The surface that concerned us lay on a DUF718 domain-containing protein from Pseudomonadota, where a helical stretch met a few strands and a loop. It mixed hydrophobic side chains with charged ones, many of them acidic, and it was covered by a designed antibody Fv. Nothing was tested at the bench: all structures and all changes in binding were computed.

The target sequence was: MEFCNAVRAKVKEGCEEEYLEINKGFENLPGQKMSRLFKTGDRTYCYIGIWESEEAIAAQRDAMIANLDKMRHVLEELSPELGVTDPVSGTVVLDYDG

The starting antibody was: VH: QVQLQQSGPRLVRPSQTLSLTCAISGDSSTSGNVWWSWIRQSPSRGLEWLGRTHQSDSERNYYAVSVKSRITVNPDTSRNQFTLQLNSVTPEDTALYYCARNVGGLLGGDRFNYWGQGTLVTVSS VL: QSALTQPASVSGSPGQSITISCTGTSSDGDKYSGVSWYQQHPDKAPKVLLYDYSQRPSGVSSRFSGSKSGNTASLTISGLQAEDQADYHCSSIDITNQHVFGGGTKLTVL

The two are predicted to dock like this:
Amino acid sequence: MEFCNAVRAKVKEGCEEEYLEINKGFENLPGQKMSRLFKTGDRTYCYIGIWESEEAIAAQRDAMIANLDKMRHVLEELSPELGVTDPVSGTVVLDYDG
Amino acid sequence: QVQLQQSGPRLVRPSQTLSLTCAISGDSSTSGNVWWSWIRQSPSRGLEWLGRTHQSDSERNYYAVSVKSRITVNPDTSRNQFTLQLNSVTPEDTALYYCARNVGGLLGGDRFNYWGQGTLVTVSS
Amino acid sequence: QSALTQPASVSGSPGQSITISCTGTSSDGDKYSGVSWYQQHPDKAPKVLLYDYSQRPSGVSSRFSGSKSGNTASLTISGLQAEDQADYHCSSIDITNQHVFGGGTKLTVL
């Protein structure tokens, strides 16, 4: 079953251009079917990924950590408990486009 | 701040079910990537993760292979707590049991950031 | 039965730096990812020091740092202090969502 993740982040003041340039350099990882990054408010962004399965995204955990490491310096801490990202994930239960 | 308070019996007989409860307070997080875990510790095996349940989706449970035939971790959101049940215990299940808040991101971030005080459970006839 | 190997013990003097290793076996390949580190004093629950190899939660001293090289994660404690005497555990997770802990390392401050 397909699996989806979403990752919310806030970019440091003055750093949005660099954040977007870094993200332009990322490609879909093995097992990732599609991704989007969209703006949600003042310096806030959300990444969405659709994956072939939960196992597919789990297999890419180190690659995702490495990608995040490239941009941590432009991200604002959300809270002591979260750090710089607020992720959520789950199984796709409805696919309107097939 | 988040606090985890454990309760449950300290002595269980072989073949019985070990049941522990972890009460949660101070957690105002709305993150969708929080899990509630049980971990045990013994001199011979060190720290051993037993299982976890998702904070908001009770169908998402993962159990350690070594105990998956005997274990259930259940959320109880109405009482802001979660439980461990370990069936058919033997003296090898004697250990110090911890509950823990588990933050686990599929992008990364997996960790146990808050722990209960621990409950020493002895399995003996 | 730990898939993560730590030295059983390490020691150092106050003010020195020490490093504790956490190594996955070659038979496990890249099965485990994202190492976290925990400090445990006697009769206390573990406390997270690091996650994702090197990320320090707010409130953890900058004397604790971490790195990864190949299949080995490392915890470094600089400016060693008497209160650093404790057990240290590494932990990771595999693609089947199995958590594992290393065997633990006893740090003695001499």

Numbering ran sequentially along each chain. Antibody residues carry a VH or VL label here, and unlabelled residues belong to the target. In the starting model, VH Leu106 rested against Phe3 and Ile57, while salt bridges joined VH Arg60 to Glu54 and VL Asp52 to Arg72. Each variant was compared with the parent sequence, meaning the best design up to that point.

The first variant combined VH R60F, L106M and L107I with VL S58Y, and it ranked far worse. No reliable pose emerged, so only the old contacts offered a clue. Phenylalanine could not have reproduced the salt bridge of VH Arg60 or its hydrogen bond to the Ser89 backbone, which may have contributed.

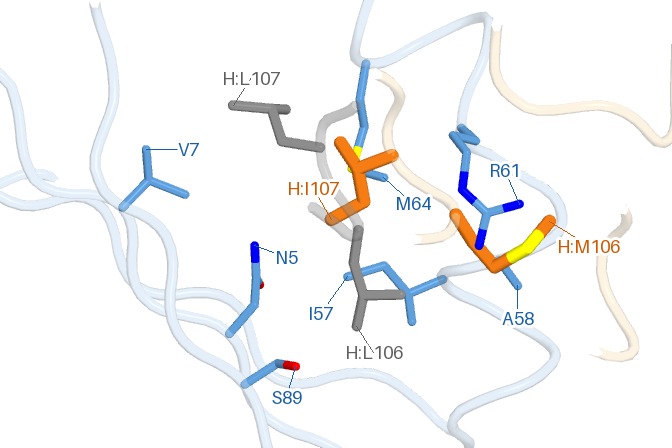
VH L107I and L106M are overlaid on the parent's pose, with old side chains gray, new ones orange and target residues, including Ile57, Arg61 and Met64, blue. Here and below, any dashes link polar atoms that lie close in one sampled model; only those that persist from model to model count as bonds in the text.

With VL G34A and T96K, predicted binding was much stronger. VL Ala34 kept the backbone hydrogen bond to Asp62, and VL Lys96 only grazed Glu55, where threonine had made no lasting contact. Elsewhere, VL Asn97 and the backbone of VL Asp94 gained hydrogen bonds to Arg61, although VH Tyr114 lost its bond to Glu81. The benefit may therefore have been indirect, through better seating of the light-chain loops. Both substitutions entered the parent sequence.

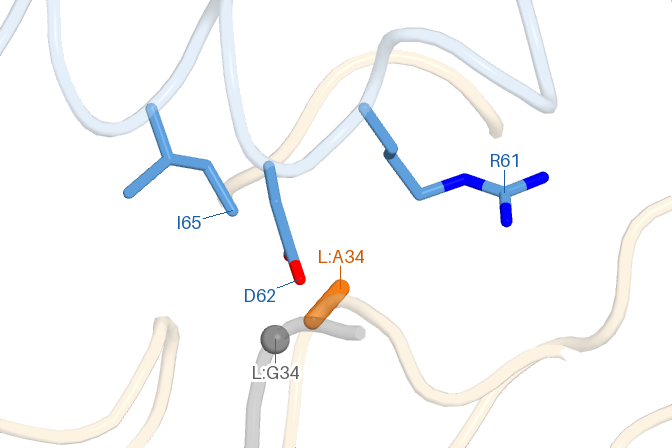
VL G34A is shown beside target Arg61, Asp62 and Ile65.

Next came VH G32R and L107N with VL D30E and K96T, and predicted affinity decreased. VH Leu107 had lain against Asn5, Ile57 and the strand from Pro87 to Ser89. Asparagine hydrogen-bonded to Asn5 but retained only the packing on Pro87, and the salt bridge from VL Asp52 to Arg72 also disappeared. These losses seemed to outweigh a new contact between VH Arg32 and Val88.

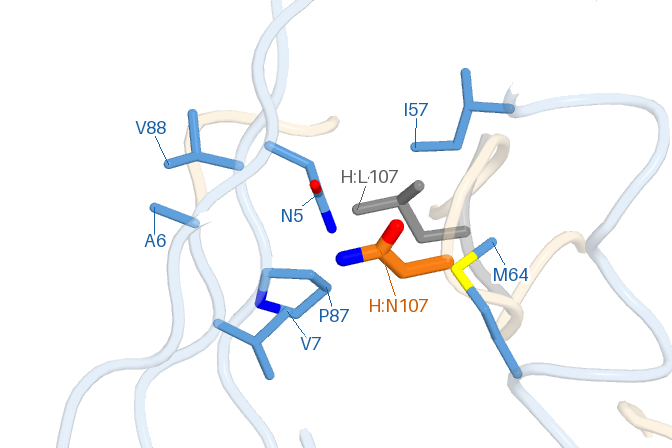
VH L107N appears among target residues including Asn5, Ile57, Pro87 and Val88.

VH L107F, together with VL I95V and H99N, was predicted to stabilize the complex. The ring settled against Phe3, Glu54, Ile57, Ala58 and Ser89, taking over some contacts from VH Leu106. VL Val95 kept Ala59 but gave up Glu55, and VL position 99 stayed clear of the target. An aromatic ring on this largely nonpolar patch was a plausible explanation, though it was not tested alone. All three substitutions were carried forward.

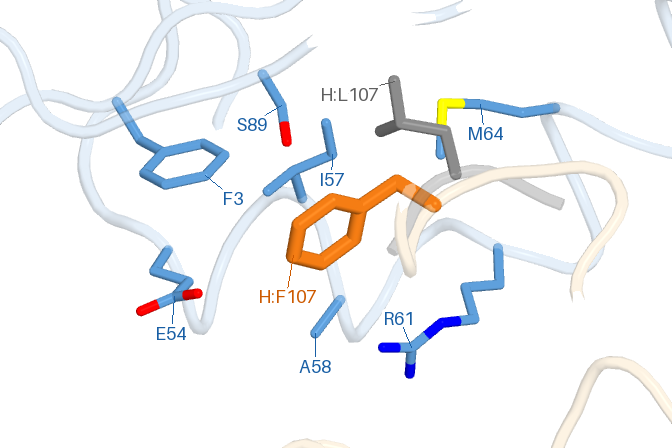
VH L107F is drawn with target residues including Phe3, Ile57, Ala58 and Ser89.

Combining VH L106F and F107L with VL K31G and V95I left predicted binding about the same. VH Phe106 now covered Phe3, Ile57, Ala58, Arg61 and Ser89, while VH Leu107 lay against Val7 and Met64. The patch apparently accepted a ring from either position. The parent sequence was retained.

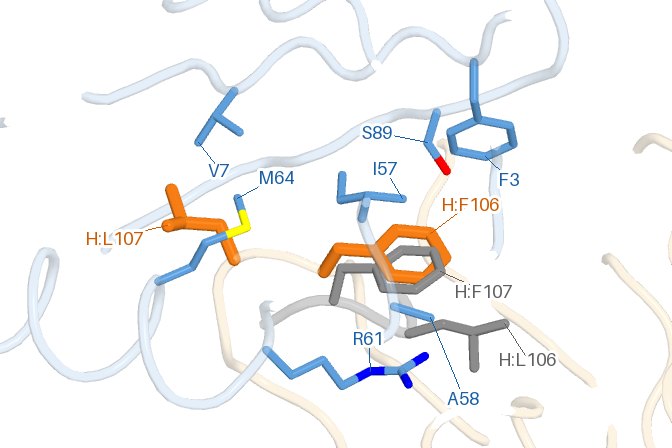
VH F107L and L106F are shown near target Phe3, Val7, Ile57 and Met64, with the parent overlaid on the variant's pose.

The variant bearing VL Y32T, D52P and V95I ranked far worse. It could not be placed on the target with confidence. In the parent, VL Asp52 had touched Ile65 and paired with Arg72; proline removed that charge and might also have distorted the loop.

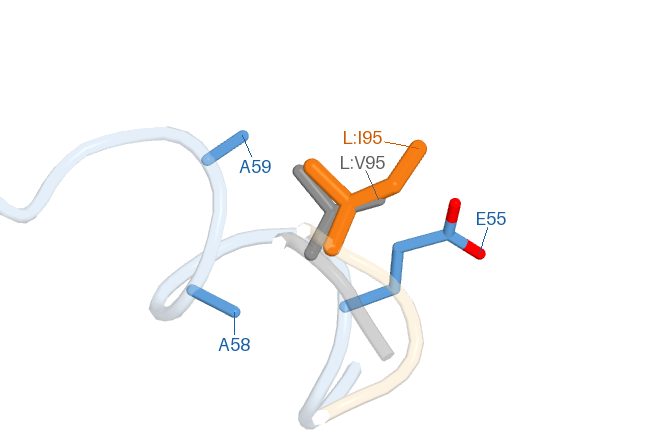
VL V95I is overlaid on the parent's pose beside target Glu55, Ala58 and Ala59.

When VH F107M was joined by VL S33Y and D52I, the modelled interaction got much weaker. Methionine still reached Phe3 and Ile57, but no longer Glu54, Ala58 or Ser89. VL Ile52 preserved the contact with Ile65 without the salt bridge to Arg72. VL Tyr33 added contacts around Ala59 and Asp62, apparently too little to offset the missing ring and charge.

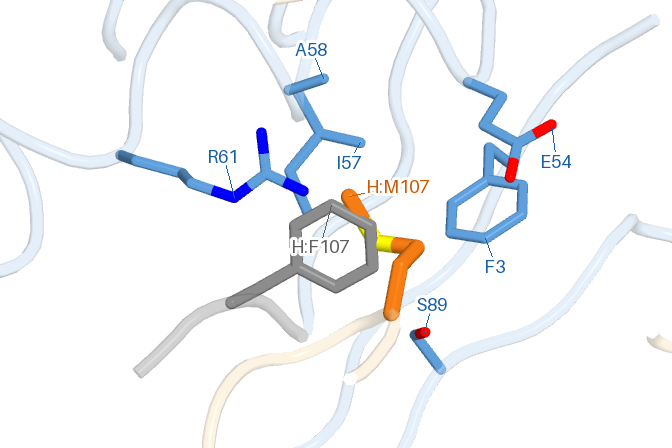
VH F107M appears near target Phe3, Ile57 and Ala58, with the parent overlaid on the variant's pose.

VH F107L and G109I, with VL D94T and V95I, were predicted to destabilize the complex greatly. There was no trustworthy pose to explain why. The ring on the Phe3 patch had been removed, and replacing a glycine with bulky isoleucine could have strained the same heavy-chain loop, CDR-H3.

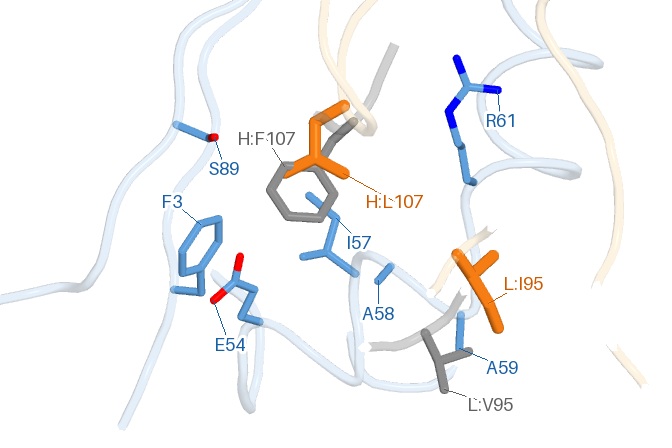
VH F107L and VL V95I are drawn with target residues including Phe3, Ile57 and Ala59.

For VH N33T with VL Y32M, A34S and N97D, predicted affinity was essentially unchanged. VL Asn97 had hydrogen-bonded to both Glu54 and Arg61. Aspartate formed a salt bridge with the arginine but brought its negative charge close to the glutamate, so attraction and repulsion may have cancelled. VH Thr33 gained a hydrogen bond to the Pro87 backbone, and the parent sequence stayed as it was.

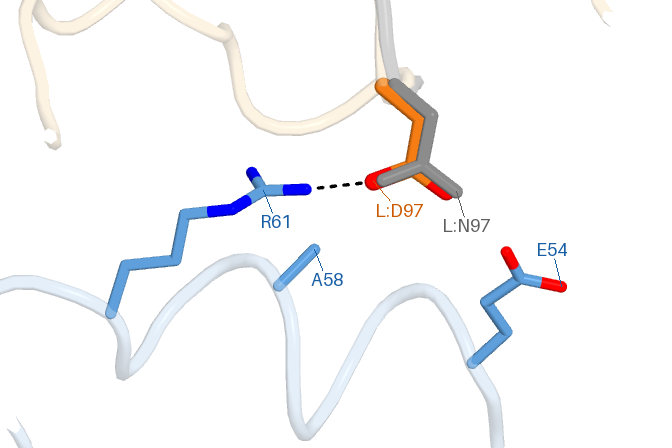
VL N97D is shown with target Glu54, Ala58 and Arg61.

Another variant carried VH V103D and G105I with VL S33K and V95I, and its predicted binding was much weaker. Its pose was uncertain, but the parent suggested possible charge conflicts. VH Val103 had sat near Glu81 and VL Ser33 against Arg61, so each new charge risked meeting one of the same sign.

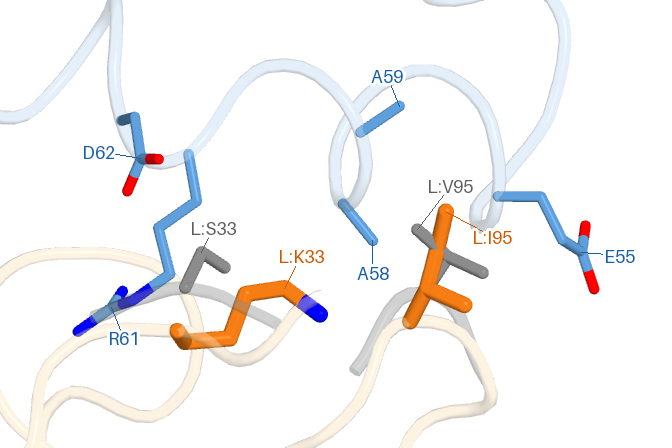
VL S33K and V95I appear beside target residues including Ala59, Arg61 and Asp62.

With VH L106E and VL D52L, V95F and N97Y, predicted affinity decreased sharply. VH Glu106 lay against Pro87 and lacked the backbone hydrogen bond that leucine had made to Arg61. VL Tyr97 contacted Glu54 and Ala58 but also let go of Arg61, and VL Leu52 could not pair with Arg72. Losing polar partners for both arginines offered a likely reason.

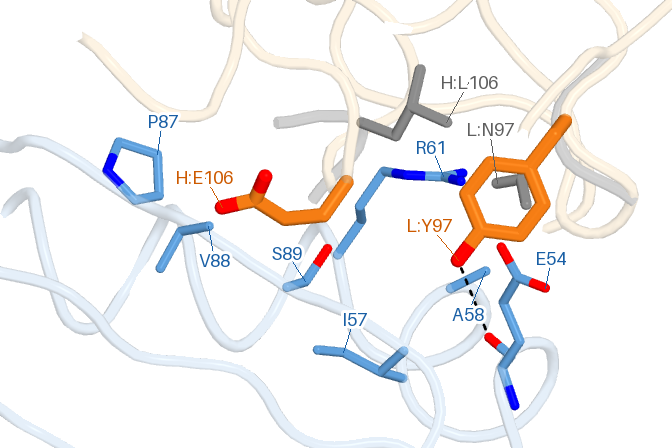
VL N97Y and VH L106E are drawn with target residues including Glu54, Ala58, Arg61 and Pro87.

VH S31N, accompanied by VL D94S and N97G, made the modelled interaction much weaker. VH Asn31 gained a hydrogen bond to Asp86, but VL Gly97 lost the bonds to Glu54 and Arg61, and VL Ser94 merely brushed Arg61 where the backbone had bonded to it. VH Phe107 also slipped off Glu54 and Ala58. This again suggested that the network around Arg61 mattered.

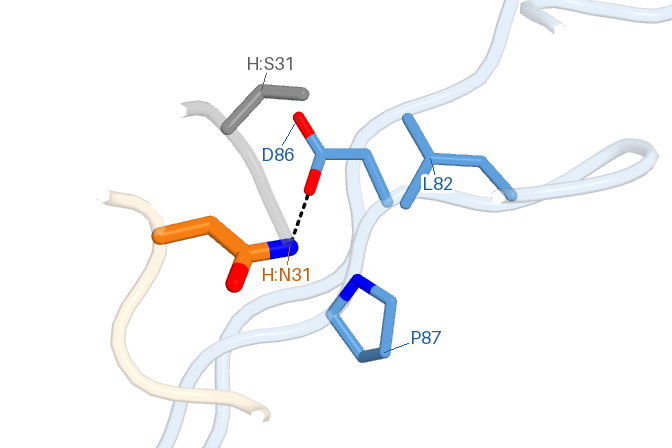
VH S31N is shown near target Leu82, Asp86 and Pro87.

Pairing VH V103N with VL Y53G was predicted to destabilize the complex. VL Tyr53 had hydrogen-bonded to Asp62 and rested against both it and Ile65, whereas glycine had no side chain to offer. VH Phe107 also lost Glu54 and Ala58. A new hydrogen bond from VH Asn103 to the Glu81 backbone apparently did not make up the difference.

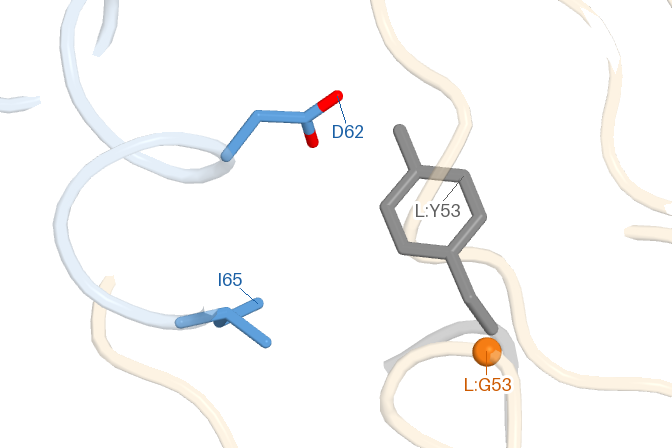
VL Y53G appears beside target Asp62 and Ile65.

VH S31N and VL N97G then appeared with VH G32R, and this variant ranked far worse. No dependable pose was obtained. The missing VL Asn97 side chain, which had bridged Glu54 and Arg61, was a reasonable suspect, although its replacement by glycine was never separated from VH S31N.

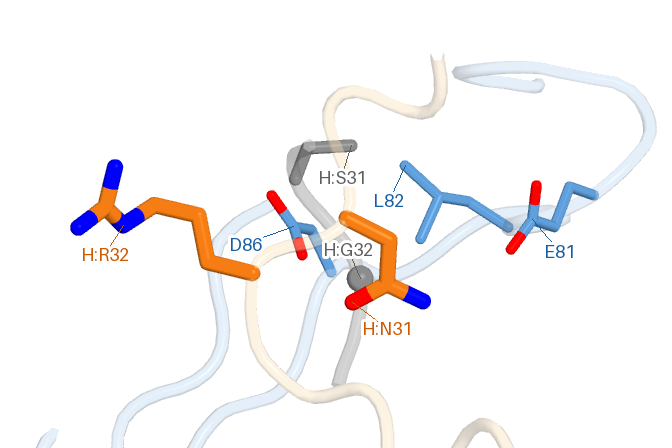
VH S31N and G32R are drawn with target Glu81, Leu82 and Asp86.

With VH L106F, F107N and N113G alongside VL V95I, predicted affinity increased. VH Phe106 took over the patch, covering Phe3, Glu54, Ile57, Ala58, Arg61 and Ser89, while VH Asn107 lay against Val7 and Met64. Asparagine may have been acceptable this time because the neighbouring ring supplied the packing. VL Ile95 regained Glu55, and VH Gly113 stayed clear of the target. Elsewhere, VH Thr30 gained a hydrogen bond to Glu81 and VH Asn33 a backbone bond to Pro87, though VL Asn97 lost its bond to Glu54. Moving the ring had earlier accompanied no net change, so it could not take the credit alone. All four substitutions were kept.

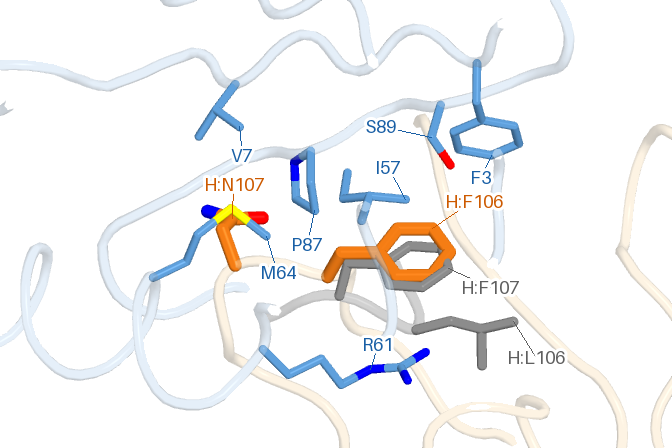
VH F107N and L106F are shown near target Phe3, Val7, Ile57 and Met64, with the parent overlaid on the variant's pose.

That variant was the best overall, ranking far better than the start, and its interface was predicted with confidence. It differed from the starting antibody by VH L106F, L107N and N113G and by VL G34A, T96K and H99N.

Its sequence was: VH: QVQLQQSGPRLVRPSQTLSLTCAISGDSSTSGNVWWSWIRQSPSRGLEWLGRTHQSDSERNYYAVSVKSRITVNPDTSRNQFTLQLNSVTPEDTALYYCARNVGGFNGGDRFGYWGQGTLVTVSS VL: QSALTQPASVSGSPGQSITISCTGTSSDGDKYSAVSWYQQHPDKAPKVLLYDYSQRPSGVSSRFSGSKSGNTASLTISGLQAEDQADYHCSSIDIKNQNVFGGGTKLTVL

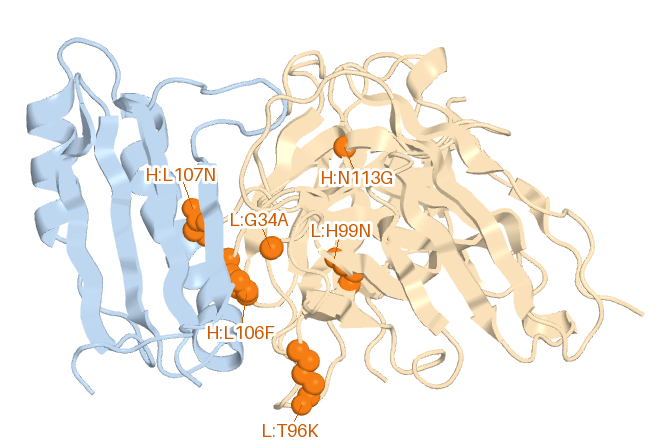
The whole final complex is shown with the target pale blue, the antibody pale orange and the side chains that differ from the start as orange spheres.

For this target, the predictions favored an aromatic ring on the patch around Phe3, Ile57 and Ala58, supplied by phenylalanine at VH 106 or 107. Around it they favored well-matched polar partners: VL Asn97 and the VL Asp94 backbone for Arg61, VL Asp52 for Arg72, VL Tyr53 and the backbone of a small residue at VL 34 for Asp62, and VH Arg60 for Glu54 and Ser89. Because substitutions always came in groups, each preference remained an inference. The predictions disfavored variants that removed the ring without replacing it, stripped the target's arginines of their partners, put bulky side chains in place of CDR-H3 glycines, or added a charge near a like charge with no compensating salt bridge.